Design review: a minibinder against a Nitrospira EfeO-type cupredoxin-like protein

The starting design was a 66-residue minibinder with three helices, modelled against an EfeO-type cupredoxin-like domain-containing protein from Nitrospira. All structures and binding outcomes here were computed, and none was measured.

Target sequence, possibly a single domain of the protein: MRFPAAHRAIRSAGLCIGAGLLAACAAVSPGTDSVPTHHIQIQNGVTPQRLDVHVGDEIRWHNLRSEPVKISLLSHLSGSGVSCQTGFSSFGSLDDTATIPPNGYVSLCFSQAGSIQYNVWLNLDDPLRSMTPTARIVVSTRPT

Starting binder sequence: DPFDFFFNNDDDGDGSSSYRIKQLRFLMEMVLEHARKKGLSDEELEKLIKEALKWFKEMQKAQQAQ

Here is the predicted structure of the unmutated complex.
């Protein structure tokens, strides 16, 4: 009885608690949110039109309109240049466009320094004349 | 050819012609999706494409003047 299965219970309960020794200190993980999140608002245009960030920062585009909008990145997105994404995936791969639902957001984290230009289409039912002026994100290396 | 001005734009600041290609691609995708949703005839679609390319050329001039 003790040999076949009793050791699994000790392993599961004791080791987890022991290894979780006040993981409360470590679980308040200072490293999980170590990078800022920058917010871009989309309403009648894109605000701000230029955003300066550092590598690894998160950028969120918030659609404040009651209709869906579409963002088109003019820079090529490679998997090695992006460390996070929400909404920029198509058919399981990274896409340079995203549709942002009403009152929703999409996001990217850039892992390489550079300049990213983009446009937003404010009215998907009238593609002519609904494109915002080209906006820019400048990604620099973090000072050490 | 409606795409000739696209490839004749050699304002080359770090891939600026590739930016115009992507903007044009995105515009055409939206025009075609709009035409599909509305059930536009071939004639209506041709008119829309011509209008879109004219607008795109004017928009590029405005961006370059900034």
């Amino acid at each position: 009885m003790r040999f076949p299965a009793a050791h699994r219970a000790i392993r599961s309960a004791g080791l987890c608690i022991g290894a979780g020794l006040l993981a409360a200190c470590a679980a308040v993980s200072p490293g999980t949110d170590s990078v800022p999140t920058h917010h871009i608002q989309i309403q009648n245009g894109v605000t701000p039109q230029r955003l300066d960030v550092h590598v690894g920062d998160e950028i969120r585009w918030h659609n404040l309109r009651s209709e869906p909008v579409k963002i088109s990145l003019l820079s090529h997105l490679s998997g090695s240049g992006v460390s996070c994404q929400t909404g920029f995936s198509s058919f399981g791969s990274l896409d340079d466009t995203a549709t942002i639902p009403p009152n929703g957001y999409v996001s990217l984290c850039f892992s390489q320094a550079g300049s990213i230009q983009y446009n937003v289409w404010l009215n998907l039912d009238d593609p002519l004349r609904s494109m915002t002026p080209t906006a820019r994100i400048v990604v620099s290396t973090r000072p050490t | 050819d409606p795409f000739d001005f696209f490839f004749n734009n050699d304002d080359d600041g770090d891939g600026s012609s590739s930016y115009r290609i992507k903007q044009l691609r995105f515009l055409m995708e939206m025009v075609l999706e709009h035409a599909r949703k509305k059930g536009l005839s071939d004639e209506e679609l041709e008119k829309l494409i011509k209008e879109a390319l004219k607008w795109f050329k004017e928009m590029q001039k405005a961006q370059q003047a900034q």

The binder sat on the target through its second and third helices. On helix 2, Y19, K22 and Q23 gathered around the target's L74, with Q23 hydrogen bonding to target N119 and T134, while K22 and R25 formed salt bridges with target D96. The binder's F26, L27 and M30 covered target W121, and further along, H34 and K37 reached the target loop at D125. On helix 3, L48 and E51 lay against target L128, W55 and M59 met target M131, and Q63 hydrogen bonded to target T134.

Each design was made from the best one so far, called the incumbent, and compared with it. Mutations were carried forward only when their design became the incumbent.

Design 1. The mutation H34→A, on helix 2, was predicted to boost binding. The histidine had rested on target P127 and hydrogen bonded to the backbone of target D125. Alanine touched both residues without that bond, the pose shifted, and the binder's K38 took over bonding to the D125 backbone. The smaller side chain may have let the helix settle differently against this loop. This design became the incumbent.

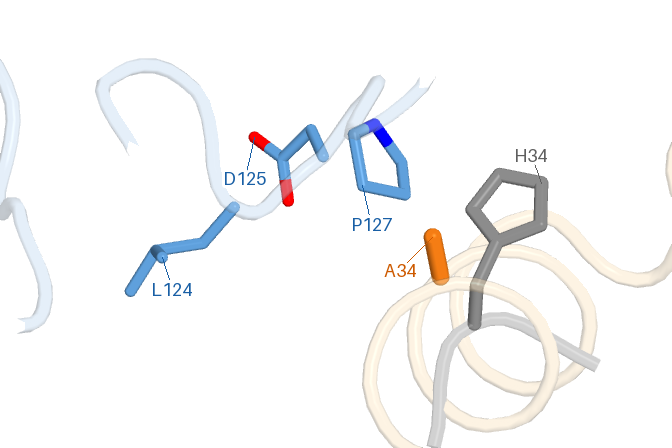
H34→A is shown beside target L124, D125 and P127, with the old side chain gray, the new one orange and the target's residues blue. The close-ups each come from a single predicted structure, whose polar contacts are dashed; a bond that most other predictions lack is treated as absent in the text.

Design 2. With K22→L and L27→Y together on helix 2, predicted affinity decreased. Leucine kept the contact with target L74 but could not form the lysine's salt bridge to D96. Position 27 left target W121, and the tyrosine instead met L128 and M131, hydrogen bonding to the L128 backbone. The pose shifted, and new contacts, including a salt bridge from binder E51 to target R129, apparently did not compensate. Either mutation could have been responsible, and neither was kept.

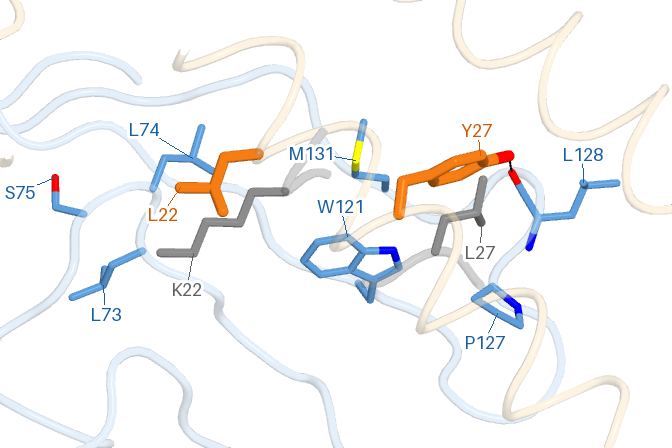
K22→L and L27→Y are shown with target residues including L74, W121, L128 and M131.

Design 3. Pairing K37→R on helix 2 with M59→F on helix 3 gave a design that ranked higher. In the incumbent, K37 only grazed target D125, whereas arginine formed a salt bridge with it and a hydrogen bond to the backbone of target L124. Phenylalanine kept the methionine's contact with target M131 and extended to P133, and the pose shifted. Both changes made chemical sense, since arginine can donate hydrogen bonds in several directions and aromatic rings sit well against proline, but their contributions could not be separated. Both were carried forward.

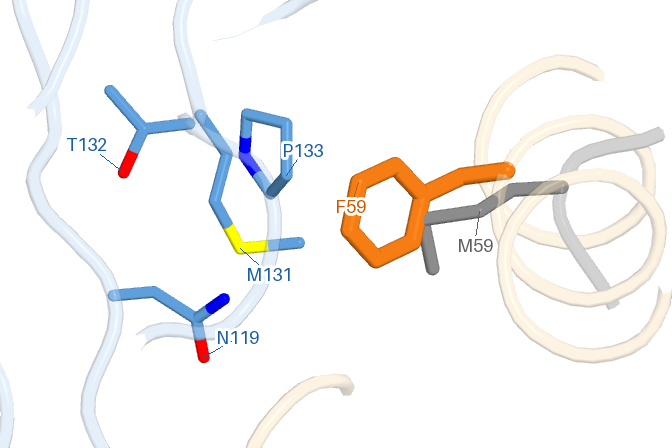
M59→F is shown with target N119, M131, T132 and P133.

Design 4. F3→A, on helix 1, left predicted affinity about the same. Neither side chain had a lasting contact with the target, suggesting that this ring contributed little to the interface. The incumbent stayed.

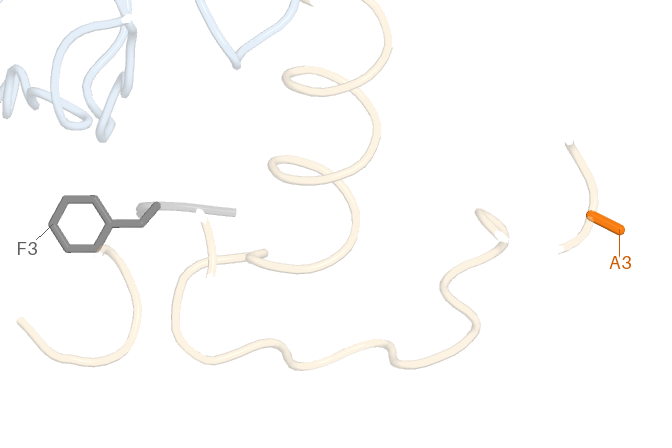
F3→A is shown with the old binder laid onto the new pose and no target residue near enough to draw.

Design 5. F5→A, also on helix 1, ranked about level with the incumbent. The phenylalanine had made no consistent contact, and alanine only brushed target S75. The binder's F6 came to lie against target G81 and F110, and its F7 against target A113, but these added contacts brought no evident benefit. The mutation was set aside.

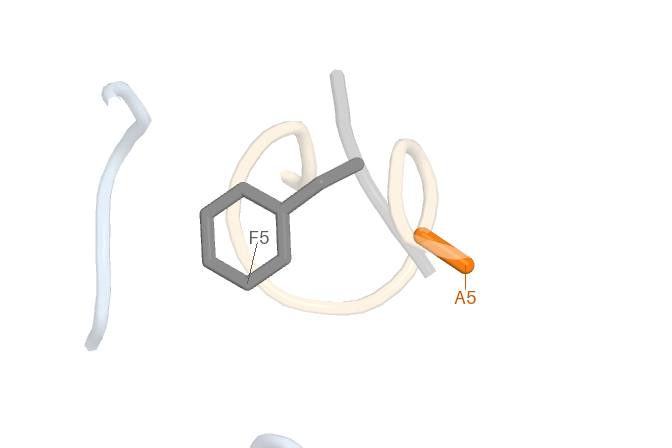
F5→A is shown with the old binder overlaid on the new pose, without any target residue in drawing range.

Design 6. The design carrying Q63→E, near the end of helix 3, was expected to be a stronger binder. Glutamine had hydrogen bonded to both the backbone and the side chain of target T134, and glutamate kept those bonds while also nestling against that residue. A carboxylate is a strong acceptor for a backbone NH or a threonine hydroxyl, which may explain a gain from so similar a set of contacts. E63 joined the incumbent.

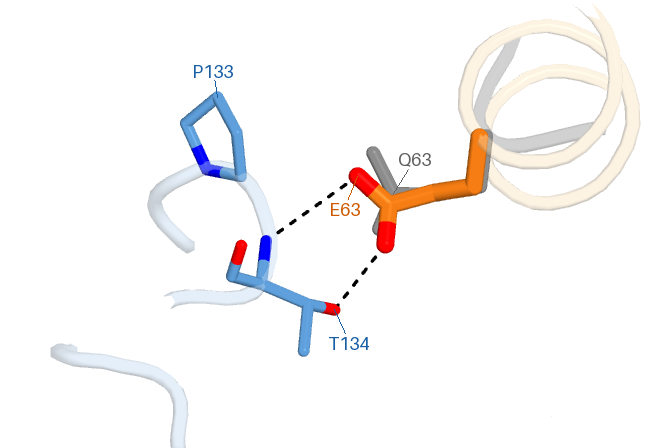
Q63→E is shown with target P133 and T134.

Design 7. Q23→F, on helix 2, was predicted to diminish binding greatly. The ring lay against target L74 and M131 but could not replace the glutamine's hydrogen bonds to N119 and T134. Helix 3 was affected too, as binder F59 lost target P133 and binder E63 lost its bond to the T134 backbone. Although the binder's K22 and F26 gained contacts, the site appeared to need a compact polar side chain at position 23. Glutamine was retained.

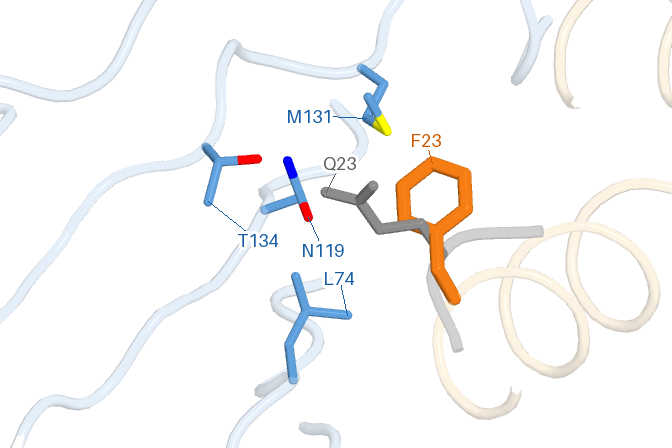
Q23→F is shown among target L74, N119, M131 and T134.

Design 8. M30→V, in the middle of helix 2, made no appreciable difference by the score. Valine reached the same target residues as methionine, W121, L124 and P127, and binder Q23 picked up a contact with target M131. A shorter hydrophobic side chain seemed sufficient for this nonpolar patch, but the incumbent was not replaced.

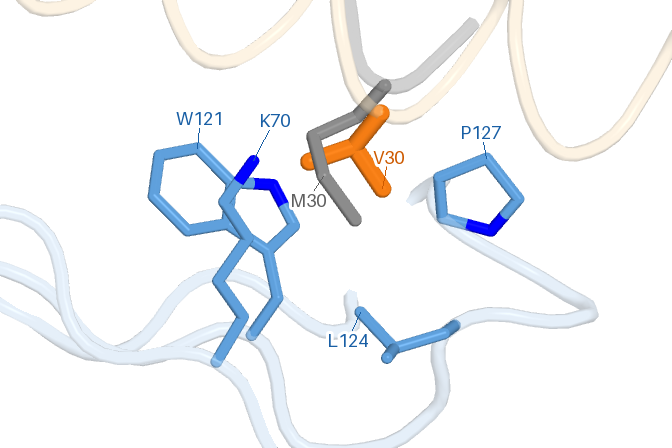
M30→V is shown with target K70, W121, L124 and P127.

Design 9. After K22→R on helix 2, predicted affinity was essentially unchanged. In the incumbent, lysine lay against target L74 and hydrogen bonded to its backbone. Arginine did the same while adding a contact with target S75 and a salt bridge to D96, which binder R25 also engaged. Meanwhile binder E63 fitted less closely against target T134. The extra ion pairs may have been worth little because water competes for such charges. The mutation was not adopted.

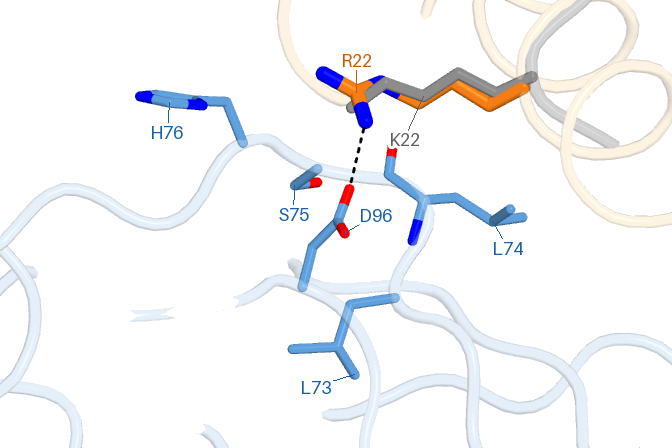
K22→R is shown with target L73, L74, S75, H76 and D96.

Design 10. E63→V, on helix 3, ranked far lower. The glutamate's hydrogen bonds to target T134 disappeared, and valine found no stable contact in their place. Binder L27 gained a contact with target P127, to little apparent effect. Because valine is short and has no polar side-chain atoms, this single mutation pointed to the bonds with T134 as an important anchor. E63 stayed.

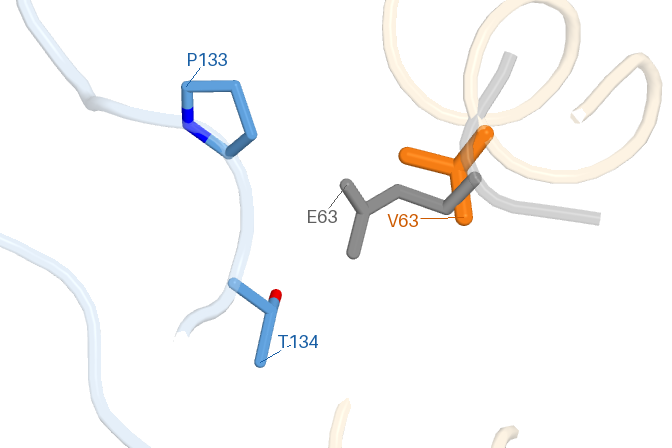
E63→V is shown beside target P133 and T134.

Design 11. D11→E, in the loop after helix 1, was predicted to leave binding much as it was. The mutation preserved the charge, and neither residue engaged the target in a sustained way. The incumbent was unchanged.

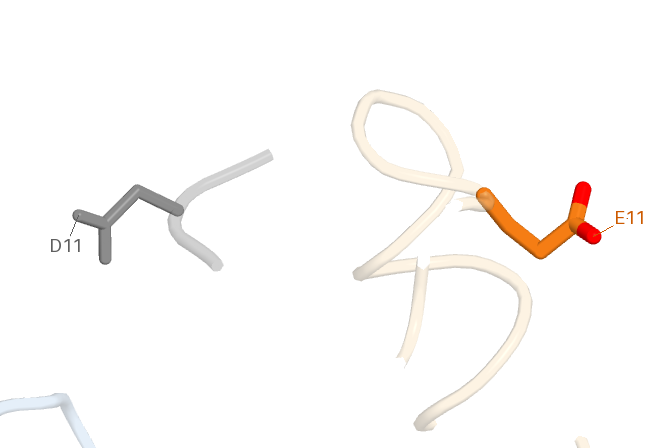
D11→E is shown with the old binder superimposed on the new pose and no target residue close enough to appear.

Design 12. The combination of F3→Q on helix 1 and M30→K on helix 2 was inferior by the score. Position 3 had no regular target contact before or after. At position 30, lysine still touched target W121 and P127, but it lost L124 and brought its positive charge close to target K70. Repulsion and the cost of placing a charge on a nonpolar patch were the likelier causes, given that F3→A had been neutral, though M30→K was not tested alone. Both mutations were dropped.

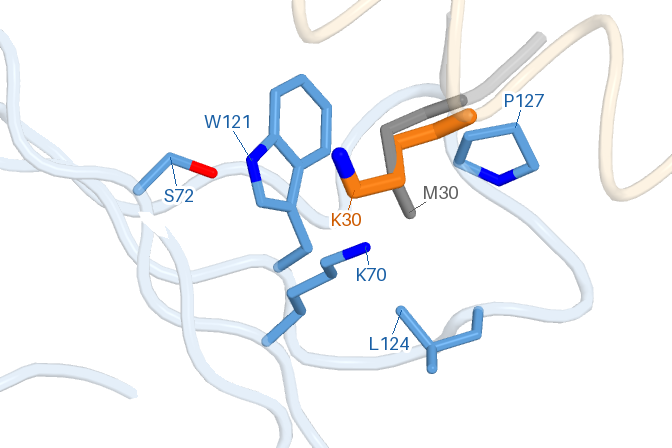
M30→K is shown with target K70, S72, W121, L124 and P127.

Design 13. With F6→H on helix 1 and Q23→Y on helix 2, the design was expected to be a much weaker binder. It could not be placed reliably on the target, so its new contacts were unknown. Beforehand, F6 had no persistent contact, while Q23 touched target L74 and hydrogen bonded to N119 and T134. The resemblance to Q23→F suggested that an aromatic ring fitted poorly here even with a hydroxyl, although a role for F6→H could not be excluded. The incumbent stood.

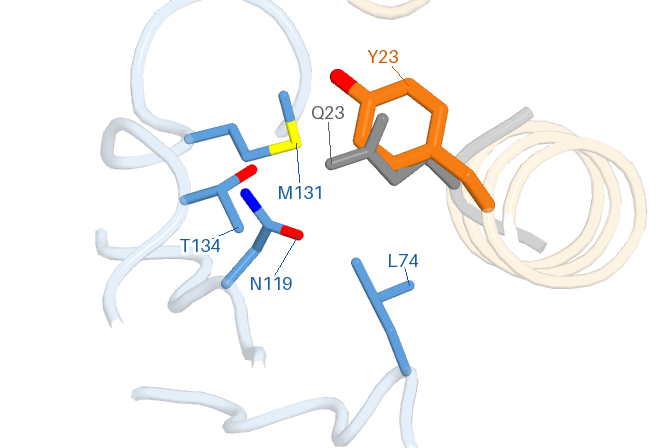
Q23→Y is shown with target L74, N119, M131 and T134.

Design 14. F26→N, on helix 2, increased predicted affinity. Phenylalanine had spread across target S72, L74 and T97, whereas asparagine rested against W121. Binder Q23 gained a contact with target M131, and binder L27 with target P127. The asparagine's own contact did not clearly explain the gain, but removing a bulky ring from a partly polar surface may have helped its neighbours seat. This design became the incumbent.

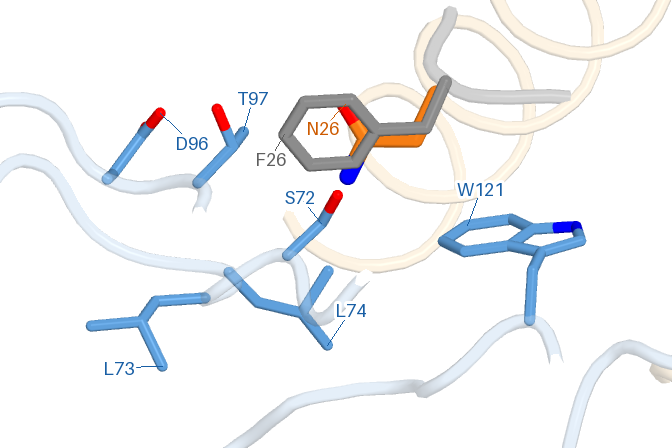
F26→N is shown with target residues including S72, L74, T97 and W121.

Design 15. N26→T on helix 2 with E63→F on helix 3 was far inferior by the score. Threonine touched target W121 as asparagine had. Phenylalanine remained against target T134 but lost the glutamate's hydrogen bonds. Elsewhere, binder A34 parted from target P127, binder L48 left target L128, and binder W55 lost its bond to the L128 backbone. The missing bonds to T134 offered an explanation consistent with E63→V, though threonine may have contributed. Neither mutation was kept.

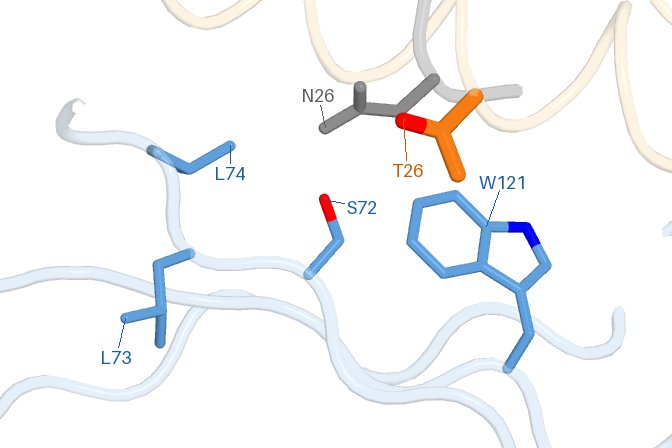
N26→T is shown with target S72, L73, L74 and W121.

Design 16. A34→W on helix 2 and E51→Y on helix 3 together ranked about even with the incumbent. Tryptophan kept the contact with target P127 and added one with D125, including a backbone hydrogen bond. Tyrosine stayed against target L128 but gave up the glutamate's salt bridge to R129, while binder L27 and M30 lost touch with target P127. Gains and losses may have cancelled, and the result argued against a simple rule that position 34 had to be small. The incumbent kept A34 and E51.

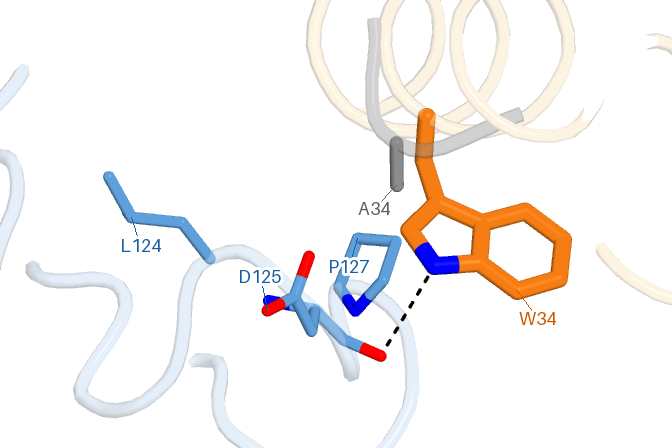
A34→W is shown beside target L124, D125 and P127.

Design 17. F7→N, on helix 1, had no clear effect on predicted binding. In the incumbent, the phenylalanine lay against target G81, F110, Q112 and I116, and asparagine held none of these contacts. Their loss without a penalty suggested that this helix's contact with the target was incidental. The mutation was not carried forward.

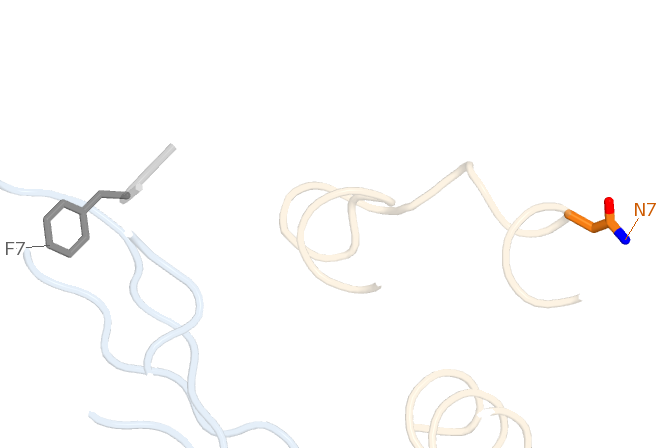
F7→N is shown with the old binder laid over the new pose and no target residue within drawing distance.

Design 18. M30→V on helix 2 combined with W55→F on helix 3 was superior by the score. Valine kept target W121 and P127 while giving up the methionine's contacts with K70 and L124. Phenylalanine remained against target L128 and M131 without the tryptophan's hydrogen bond to the L128 backbone. Binder N26 moved from target W121 to S72 and bonded to the backbone of target L73, and binder Q23 drew against target N119. The smaller hydrophobic residues may have allowed a better overall fit. M30→V alone had been neutral, which hinted at W55→F or the pairing, but that test preceded F26→N. Both mutations were kept.

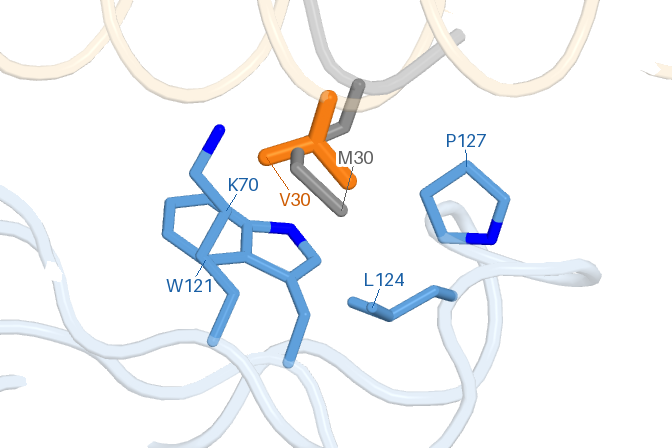
M30→V is shown among target K70, W121, L124 and P127.

Design 18 was the best overall, ranking far higher than the start and having a confidently predicted interface. It carried F26→N, M30→V, H34→A, K37→R, W55→F, M59→F and Q63→E.

Final binder sequence: DPFDFFFNNDDDGDGSSSYRIKQLRNLMEVVLEAARRKGLSDEELEKLIKEALKFFKEFQKAEQAQ

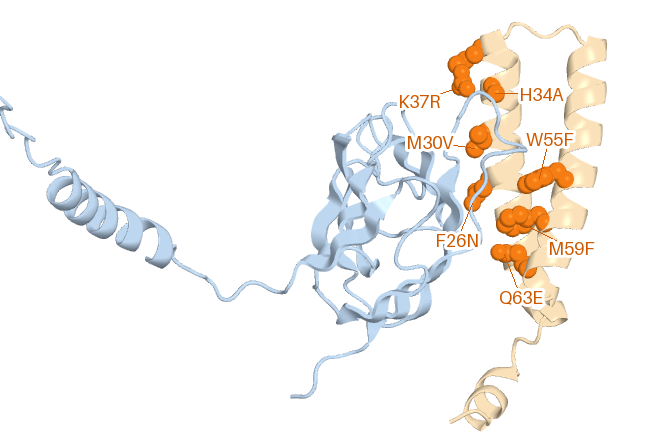
The whole final complex is shown with the target pale blue, the binder pale orange and the side chains that differ from the start as orange spheres.

Most clearly, the predictions favored polar anchors facing target N119 and T134: glutamine at binder position 23 and a hydrogen-bonding residue at 63, where glutamate outranked glutamine. Every design with an aromatic or aliphatic replacement at either position ranked far lower.

Over target W121, P127, L128, M131 and P133, the predictions favored a hydrophobic binder face made of L27, V30, V31, A34, A52, F55 and F59, and larger side chains were not reliably better. Around it they favored polar residues. Asparagine outranked phenylalanine at binder position 26, near target S72 and L73. In the final model, binder R37 and K38 held the target loop at D125, binder K22 paired with target D96, and binder E33 paired with target K70, although these contacts were not shown to help individually.

Mutations confined to helix 1 or the following loop made little predicted difference. On the less certain evidence of paired mutations, the predictions disfavored a positive charge at binder position 30, beside target K70, and the combination of K22→L with L27→Y. Above all, they disfavored trading the hydrogen bonds to target N119 and T134 for hydrophobic contact.